Biochemist: The target is a metazoan bis(5'-adenosyl)-triphosphatase: MLAVRRERGNISSAMATLRFGHHVVSATVVFLRSELSFGIVNRKPVLPGHVLVCPLRPAERLCDLRPDEVSDLFVTAQRVAGAIGKHYGATSLTLAVQDGPEAGQTVKHVHVHLLPRHAGDFSRNDDVYVELQNHDRVESEEEAPFRSLPDMEREAAELRTYFM

The starting design is an 85-residue minibinder: MSEEDELSEEDKEEIREHIDKYFGLFRGESLNLMFTFRFPELSEEAVEKIREFLENDEDVVIVGELVAYPEGDEWVVEVQLRRRR

Structure prediction before any mutation:
Amino acid sequence: MLAVRRERGNISSAMATLRFGHHVVSATVVFLRSELSFGIVNRKPVLPGHVLVCPLRPAERLCDLRPDEVSDLFVTAQRVAGAIGKHYGATSLTLAVQDGPEAGQTVKHVHVHLLPRHAGDFSRNDDVYVELQNHDRVESEEEAPFRSLPDMEREAAELRTYFM
Amino acid sequence: MSEEDELSEEDKEEIREHIDKYFGLFRGESLNLMFTFRFPELSEEAVEKIREFLENDEDVVIVGELVAYPEGDEWVVEVQLRRRR
């Protein structure tokens, strides 16, 4: 194989990221952006299709959001709920916000959990809330198995197709 | 003059390509992305040329500071950008 040698750039690698609280997430796992909010897939979803919708501004608590941010967040969550219901074949969803440490918040950035629900996904319906209590802790401690970045990127790419 | 002190046209093209790639994943104007570029070698003058290149770019705005630091055998340039309106 013969090729003309060209001077290559000096960059060995590049990436783009966003912050979610103190965590750094790849831009490739964001599947939706509205005017004031974004949707991301999870490294360790509690159920298949467990995603987050977050305001762009990293406000810690719900009461720190402006009215337009609250409106955009939940309109965006509504759009995402429709998409994940369709994609994962669910007609029921759990939406939850853990606001404050006693409610289980450990990431200091408002986030709305969206989880598509199916019959029998937990032996007790409310066990989903127990699993959510551990969600932020697992993300920060890195003790549990996490999905690979390519798997997360694939899910994000699939979900983007619902927002054409 | 050393090639290490200059930002090559190939480097500029690669920087722009990565910026376009990642912003192309989204619609919208106010998303801030942290870009990380890694270089095997990078002089302080080349860092300043990167800053100037991005400050003069028609499509993006630097948010905050561009920083550069060594990590292992590489230099890391970190910069937060958003799309210009």
């Amino acid at each position: 194989m013969l090729a003309v040698r060209r001077e290559r750039g000096n960059i060995s690698s590049a990436m783009a990221t966003l912050r979610f609280g103190h965590h750094v997430v790849s831009a490739t796992v964001v599947f939706l952006r509205s005017e004031l909010s974004f949707g991301i897939v999870n490294r360790k979803p509690v159920l298949p299709g467990h995603v987050l919708v977050c305001p762009l501004r990293p406000a810690e608590r719900l009461c720190d959001l402006r009215p337009d941010e609250v409106s955009d967040l939940f309109v965006t969550a509504q759009r995402v709920a429709g998409a994940i219901g369709k994609h994962y074949g669910a007609t029921s969803l759990t939406l939850a916000v853990q606001d404050g440490p006693e409610a289980g918040q450990t990431v200091k950035h408002v986030h709305v959990h969206l989880l598509p629900r199916h019959a029998g996904d937990f032996s007790r319906n409310d066990d989903v809330y127990v699993e959510l209590q551990n969600h932020d802790r697992v993300e920060s401690e890195e003790e549990a198995p996490f999905r690979s970045l390519p798997d997360m990127e694939r899910e994000a790419a699939e979900l983007r197709t619902y927002f054409m | 003059m050393s090639e290490e002190d200059e930002l090559s046209e190939e480097d500029k093209e690669e920087i722009r390509e990565h910026i376009d790639k990642y912003f192309g994943l989204f619609r919208g104007e106010s998303l801030n992305l942290m870009f990380t570029f890694r270089f095997p070698e990078l002089s302080e003058e080349a860092v300043e040329k990167i800053r100037e290149f991005l400050e003069n770019d028609e499509d993006v705005v630097i948010v905050g500071e561009l920083v550069a630091y060594p990590e292992g055998d590489e230099w890391v340039v970190e910069v937060q950008l958003r799309r210009r309106r």

Where does it sit?

Structural biologist: All structures and outcomes here are computed predictions, not measurements. The binder's first strand pairs with the target's backbone at Ser12, Ser13, Met15 and Thr17. Its first helix covers target Ile11, Ala14 and Thr28, and the following loop reaches target Val30 and Arg33.

Biochemist: Does E14A+L25Q+R38L bind less well than the starting design?

Structural biologist: Yes, it is predicted to bind less well. Originally, binder Glu14 and Leu25 rest against target Ile11 and Thr28, while Arg38 pairs with the target strand. The candidate cannot be placed reliably, so contacts don't reveal which substitution matters.

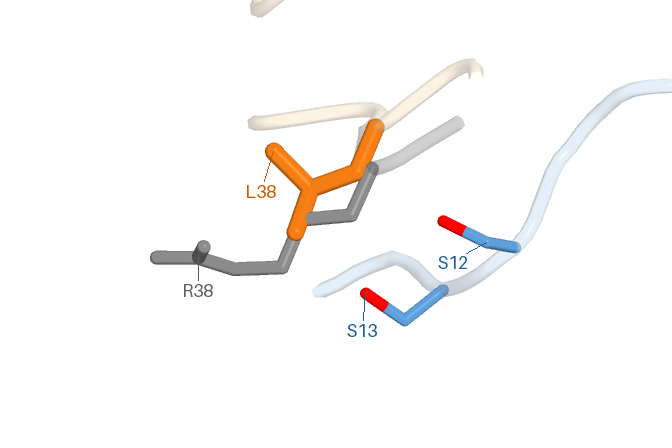
R38L beside target Ser12 and Ser13, with the old side chain gray, the new one orange and target residues blue. Only one of the repeated predictions is pictured each time, with dashes for its possible hydrogen bonds; the text goes by what most predictions agree on, which may be fewer bonds.

Biochemist: Does F26K+M34F+F39I make the association less stable?

Structural biologist: Yes, far less stable in the prediction, with no dependable binding position. Binder Phe26 had touched target Ala27, Val30 and Arg33, and binder Phe39 had covered target Asn10 and Ile11. Losing those rings may weaken both ends of the interface, though the strand substitution could contribute.

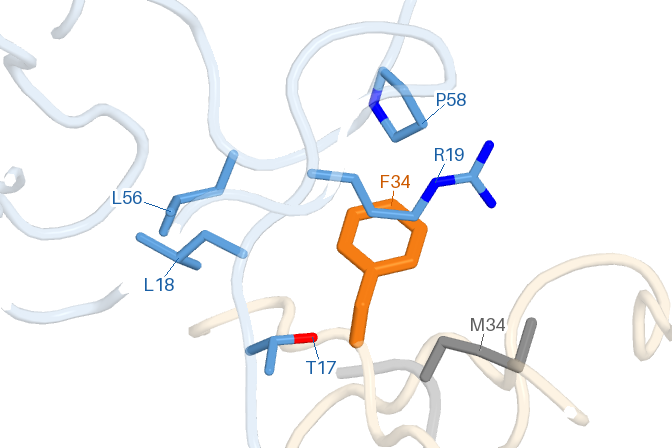
M34F near target Thr17, Leu18 and Arg19.

Biochemist: Is H18A+R27P+M34R tolerated without loss of affinity?

Structural biologist: Yes, and predicted affinity improves greatly. Binder Ala18 still touches target Ala14, Arg34 keeps the backbone pairing with target Thr17, and Pro27 makes no lasting contact. Binder Asp11 gains a hydrogen bond to target Ile11's backbone, and Tyr22 reaches target Ala27. Perhaps the smaller alanine lets the helix settle better. This becomes the parent sequence.

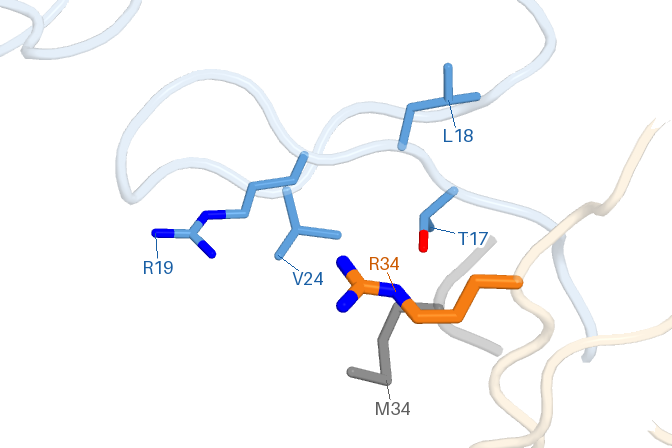
M34R near target Thr17, Arg19 and Val24.

Biochemist: Is A18Q+E29L+L31F a stronger binder than the parent sequence, or a weaker one?

Structural biologist: A weaker one, as modelled. In the binder's loop, Leu29 newly touches target Arg33, and Phe31 does so as leucine did. Binder Gln18 still meets target Ala14. The contacts don't explain the loss, although glutamine might fit less comfortably than alanine.

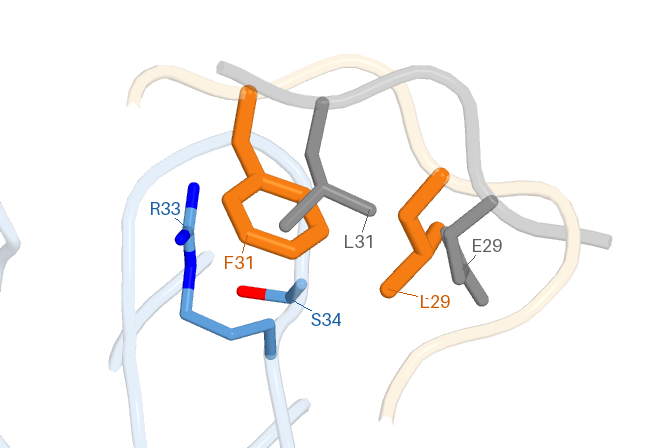
L31F and E29L beside target Arg33 and Ser34.

Biochemist: Quick check on T36R+R38Q: gain, loss, or wash?

Structural biologist: A predicted gain, and both are carried forward. These strand positions keep their backbone hydrogen bonds while adding packing, Arg36 against target Thr17 and Gln38 against target Ser13. Binder Phe26 and Pro27 also pick up target Leu32 and Met164. Long polar side chains may suit lying across this polar strand.

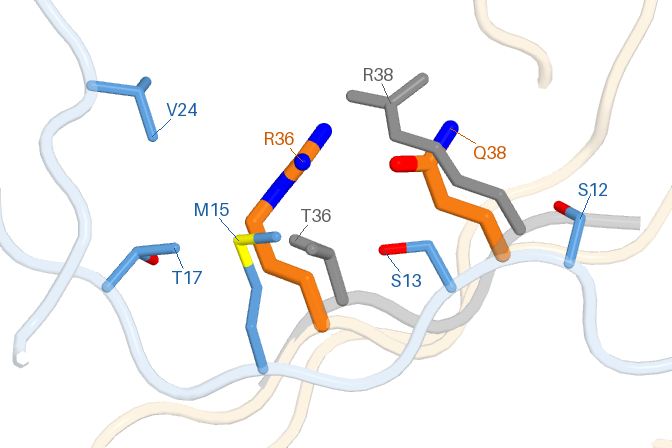
R38Q and T36R with target Ser12, Ser13, Met15 and Thr17.

Biochemist: Does D11L+F39L impair binding?

Structural biologist: Yes, predicted binding is severely impaired. Binder Asp11 had hydrogen-bonded to the backbone of target Asn10 and Ile11, which a leucine side chain cannot do. Binder Leu39 retains target Ile11 but loses Asn10. The binder shifts, and its loop gives up target Leu32 and Met164.

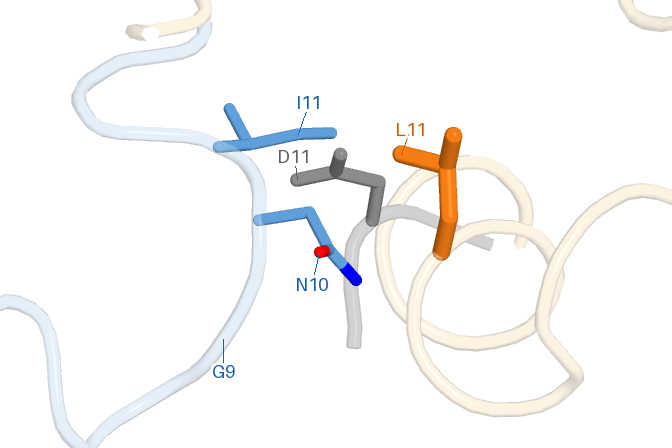
D11L beside target Gly9, Asn10 and Ile11.

Biochemist: Does E10D+L25F+R34K bind less well than the parent sequence?

Structural biologist: No, it is predicted to bind better, and becomes the parent sequence. Binder Phe25 keeps leucine's contacts with target Thr28 and Arg160 and adds Ala27, so the broader ring may cover this patch better. Binder Lys34 preserves the strand pairing, while Asp10 loses only glancing contacts. No substitution's contribution is isolated.

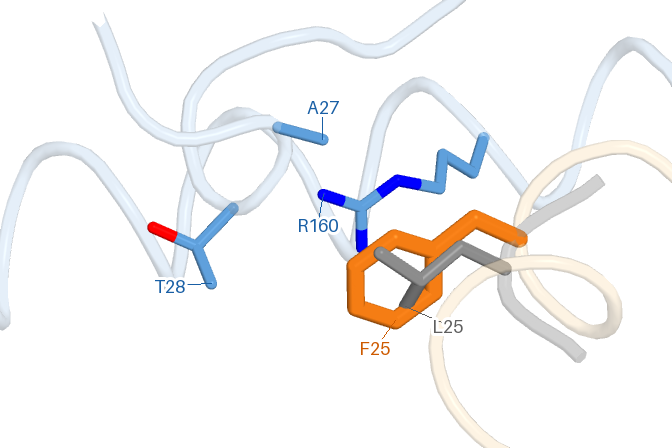
L25F with target Ala27, Thr28 and Arg160.

Biochemist: Does R36E+F39W+E74Q make the association less stable?

Structural biologist: Yes, computed stability falls sharply, and no clear arrangement emerges. In the parent sequence, Arg36 lies against target Thr17, Phe39 covers target Asn10 and Ile11, and Glu74 hydrogen-bonds to target Ser12. Charge reversal, an oversized ring or an altered hydrogen bond could each contribute.

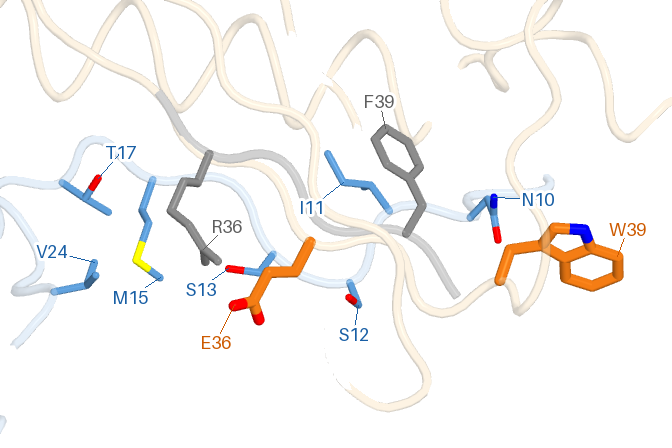
R36E and F39W overlaid on the parent's pose, near target Asn10, Ile11 and Thr17.

Biochemist: Is E14M+F35L tolerated without loss of affinity?

Structural biologist: No, much of the predicted affinity is lost. Binder Met14 extends beyond target Ile11 to Ser12, Ser13 and Ala14, but Leu35 loses phenylalanine's contact with target Ala16. Binder Asp11, Tyr22 and Phe25 also shed some packing. Leucine may be too short to reach that small alanine.

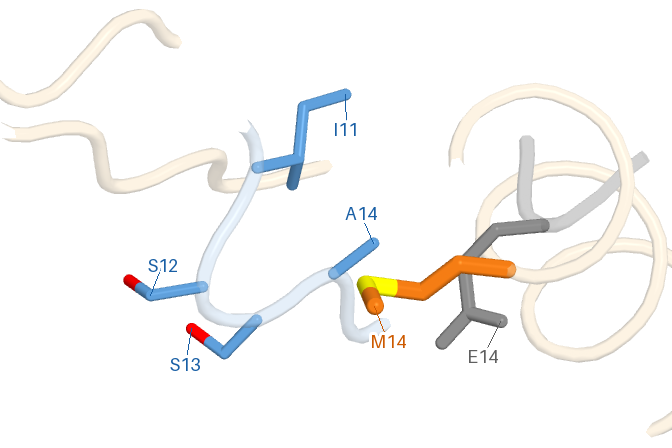
E14M beside target Ile11, Ser12, Ser13 and Ala14.

Biochemist: Which describes I15V+K34R+F39V, a stronger binder or a weaker one?

Structural biologist: A far weaker one by prediction, with its placement uncertain. Binder Ile15 and Phe39 both touched target Ile11, and two smaller valines probably leave that hydrophobic side chain poorly covered. Arg34 featured in earlier parent sequences, making it a less likely cause.

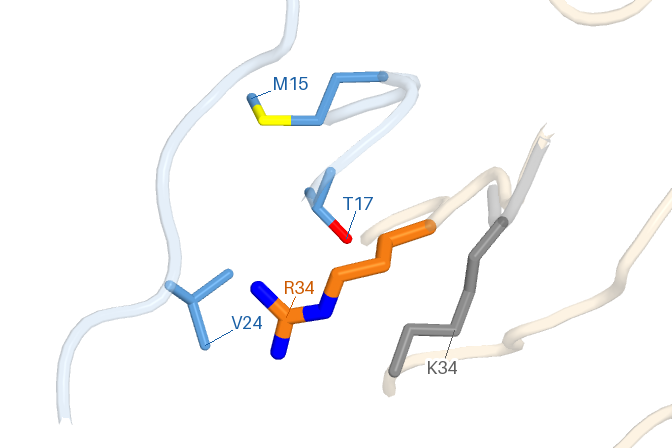
K34R overlaid on the parent's pose, near target Met15, Thr17 and Val24.

Biochemist: And P27E+F35Y+F37A: gain, loss, or wash?

Structural biologist: A large predicted loss, without a trustworthy structure. Binder Pro27, Phe35 and Phe37 had met target Met164, Ala16 and Ala14, respectively. Those partners are nonpolar, so adding a charge, adding a hydroxyl and removing a ring could all be unfavorable.

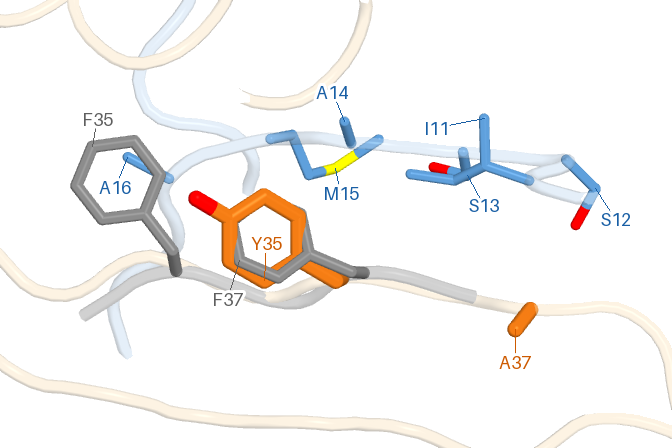
F35Y and F37A overlaid on the parent's pose, near target Ala14, Met15 and Ala16.

Biochemist: Does F26Y+Q38D+E41F impair binding?

Structural biologist: Yes, modelled binding suffers greatly, and the new contacts are unresolved. Binder Phe26 had nestled against target Val30, Leu32 and Arg33, while Glu41 had no consistent partner. Aspartate generally favors strands less than glutamine, so Q38D might disturb pairing with target Ser12 and Ser13.

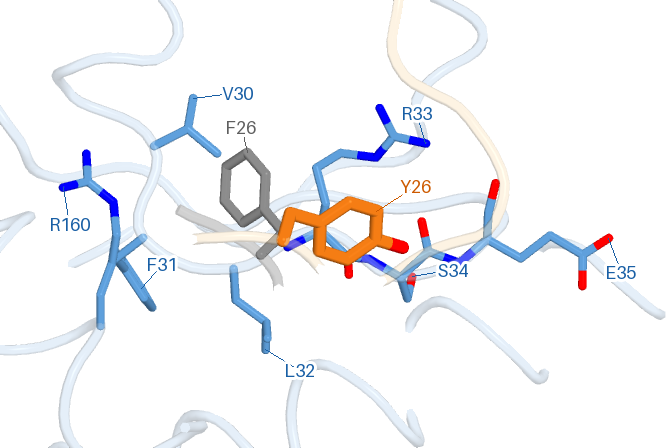
F26Y overlaid on the parent's pose, near target Val30, Leu32 and Arg33.

Biochemist: Does E14S+I15N+F26Y bind less well than the parent sequence?

Structural biologist: Yes, far less well according to the prediction, which settles on no convincing complex. Binder Glu14 and Ile15 had both leaned on target Ile11, and short polar replacements probably cover it badly. Tyrosine in the loop may add to the cost.

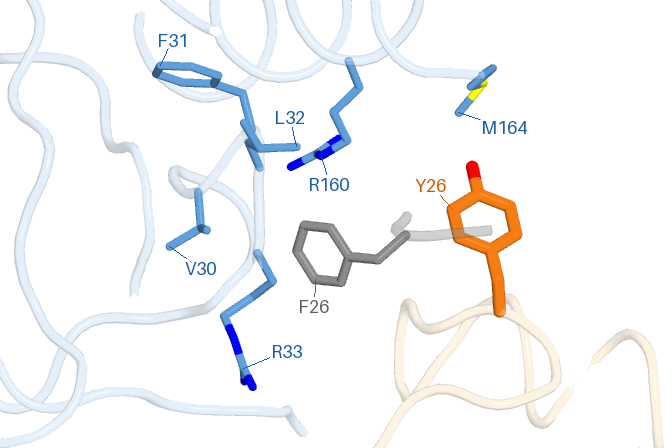
F26Y overlaid on the parent's pose, with target Val30, Leu32, Arg160 and Met164.

Biochemist: Does F25L+L31A+P40N make the association less stable?

Structural biologist: Yes, it is expected to be less stable. Binder Leu25 loses target Ala27, and Ala31 only grazes target Arg33. Binder Asn40 trades proline's packing against target Ser12 for backbone bonding to Asn10, while binder Asp11 loses its hydrogen bond to target Ile11. The new bonding apparently cannot offset these losses.

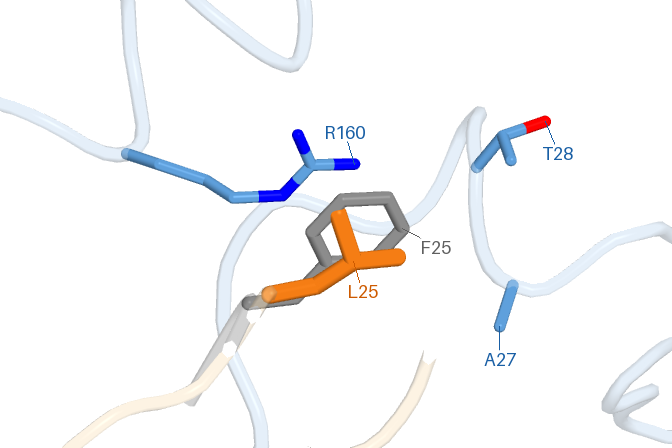
F25L with target Ala27, Thr28 and Arg160.

Biochemist: Is E14A+F25L+F26Y tolerated without loss of affinity?

Structural biologist: No, predicted affinity drops. Binder Ala14 and Leu25 keep their predecessors' partners, including target Ala27, so that contact alone cannot explain any advantage of Phe25. Binder Tyr26 hydrogen-bonds to the backbone of target Ala27 and Val30 and swaps Leu32 for Phe31. Binder Asp10 gains a salt bridge with target Arg8. These contacts don't readily explain the decline.

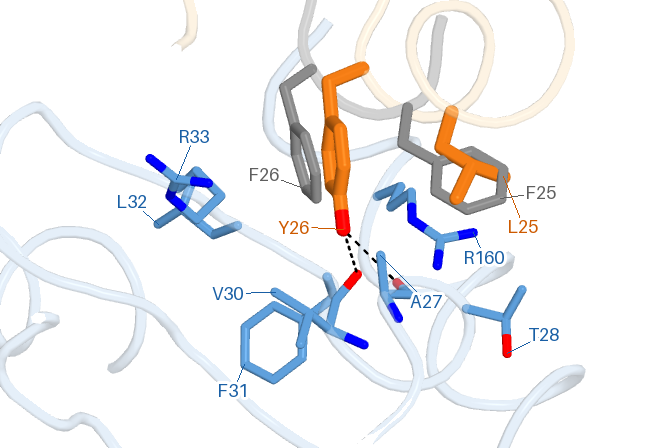
F26Y and F25L with target Ala27, Thr28, Val30, Phe31 and Arg33.

Biochemist: Which design comes out best overall?

Structural biologist: The one carrying E10D+H18A+L25F+R27P+M34K+T36R+R38Q, predicted to bind far better than the start, with a confidently modelled interface: MSEEDELSEDDKEEIREAIDKYFGFFPGESLNLKFRFQFPELSEEAVEKIREFLENDEDVVIVGELVAYPEGDEWVVEVQLRRRR

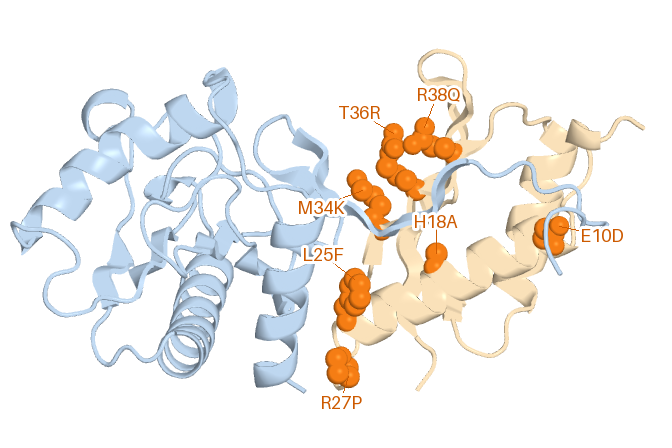
The whole final complex, with the target pale blue, the binder pale orange and side chains that differ from the start as orange spheres.

Biochemist: So what does this target want from a binder?

Structural biologist: Substitutions come in groups here, so individual preferences are inferences. The predictions favor a strand pairing with the target through binder positions 34, 36 and 38, each carrying a long polar side chain. Alternating with them, Phe35, Phe37 and Phe39 cover target Ala16, Ala14 and Ile11.

On the binder's helix, they favor Asp11 bonding to the target backbone, hydrophobic Ile15, a small residue at 18, and aromatic Tyr22 and Phe25 over target Ala27 and Thr28. In the binder's loop, nonpolar Phe26, Pro27 and Leu31 extend the packing.

They disfavor stripping cover from target Ile11, shrinking the strand's rings, or replacing binder Phe26 or Phe39, even with another aromatic. Extra contacts alone do not guarantee better predicted binding.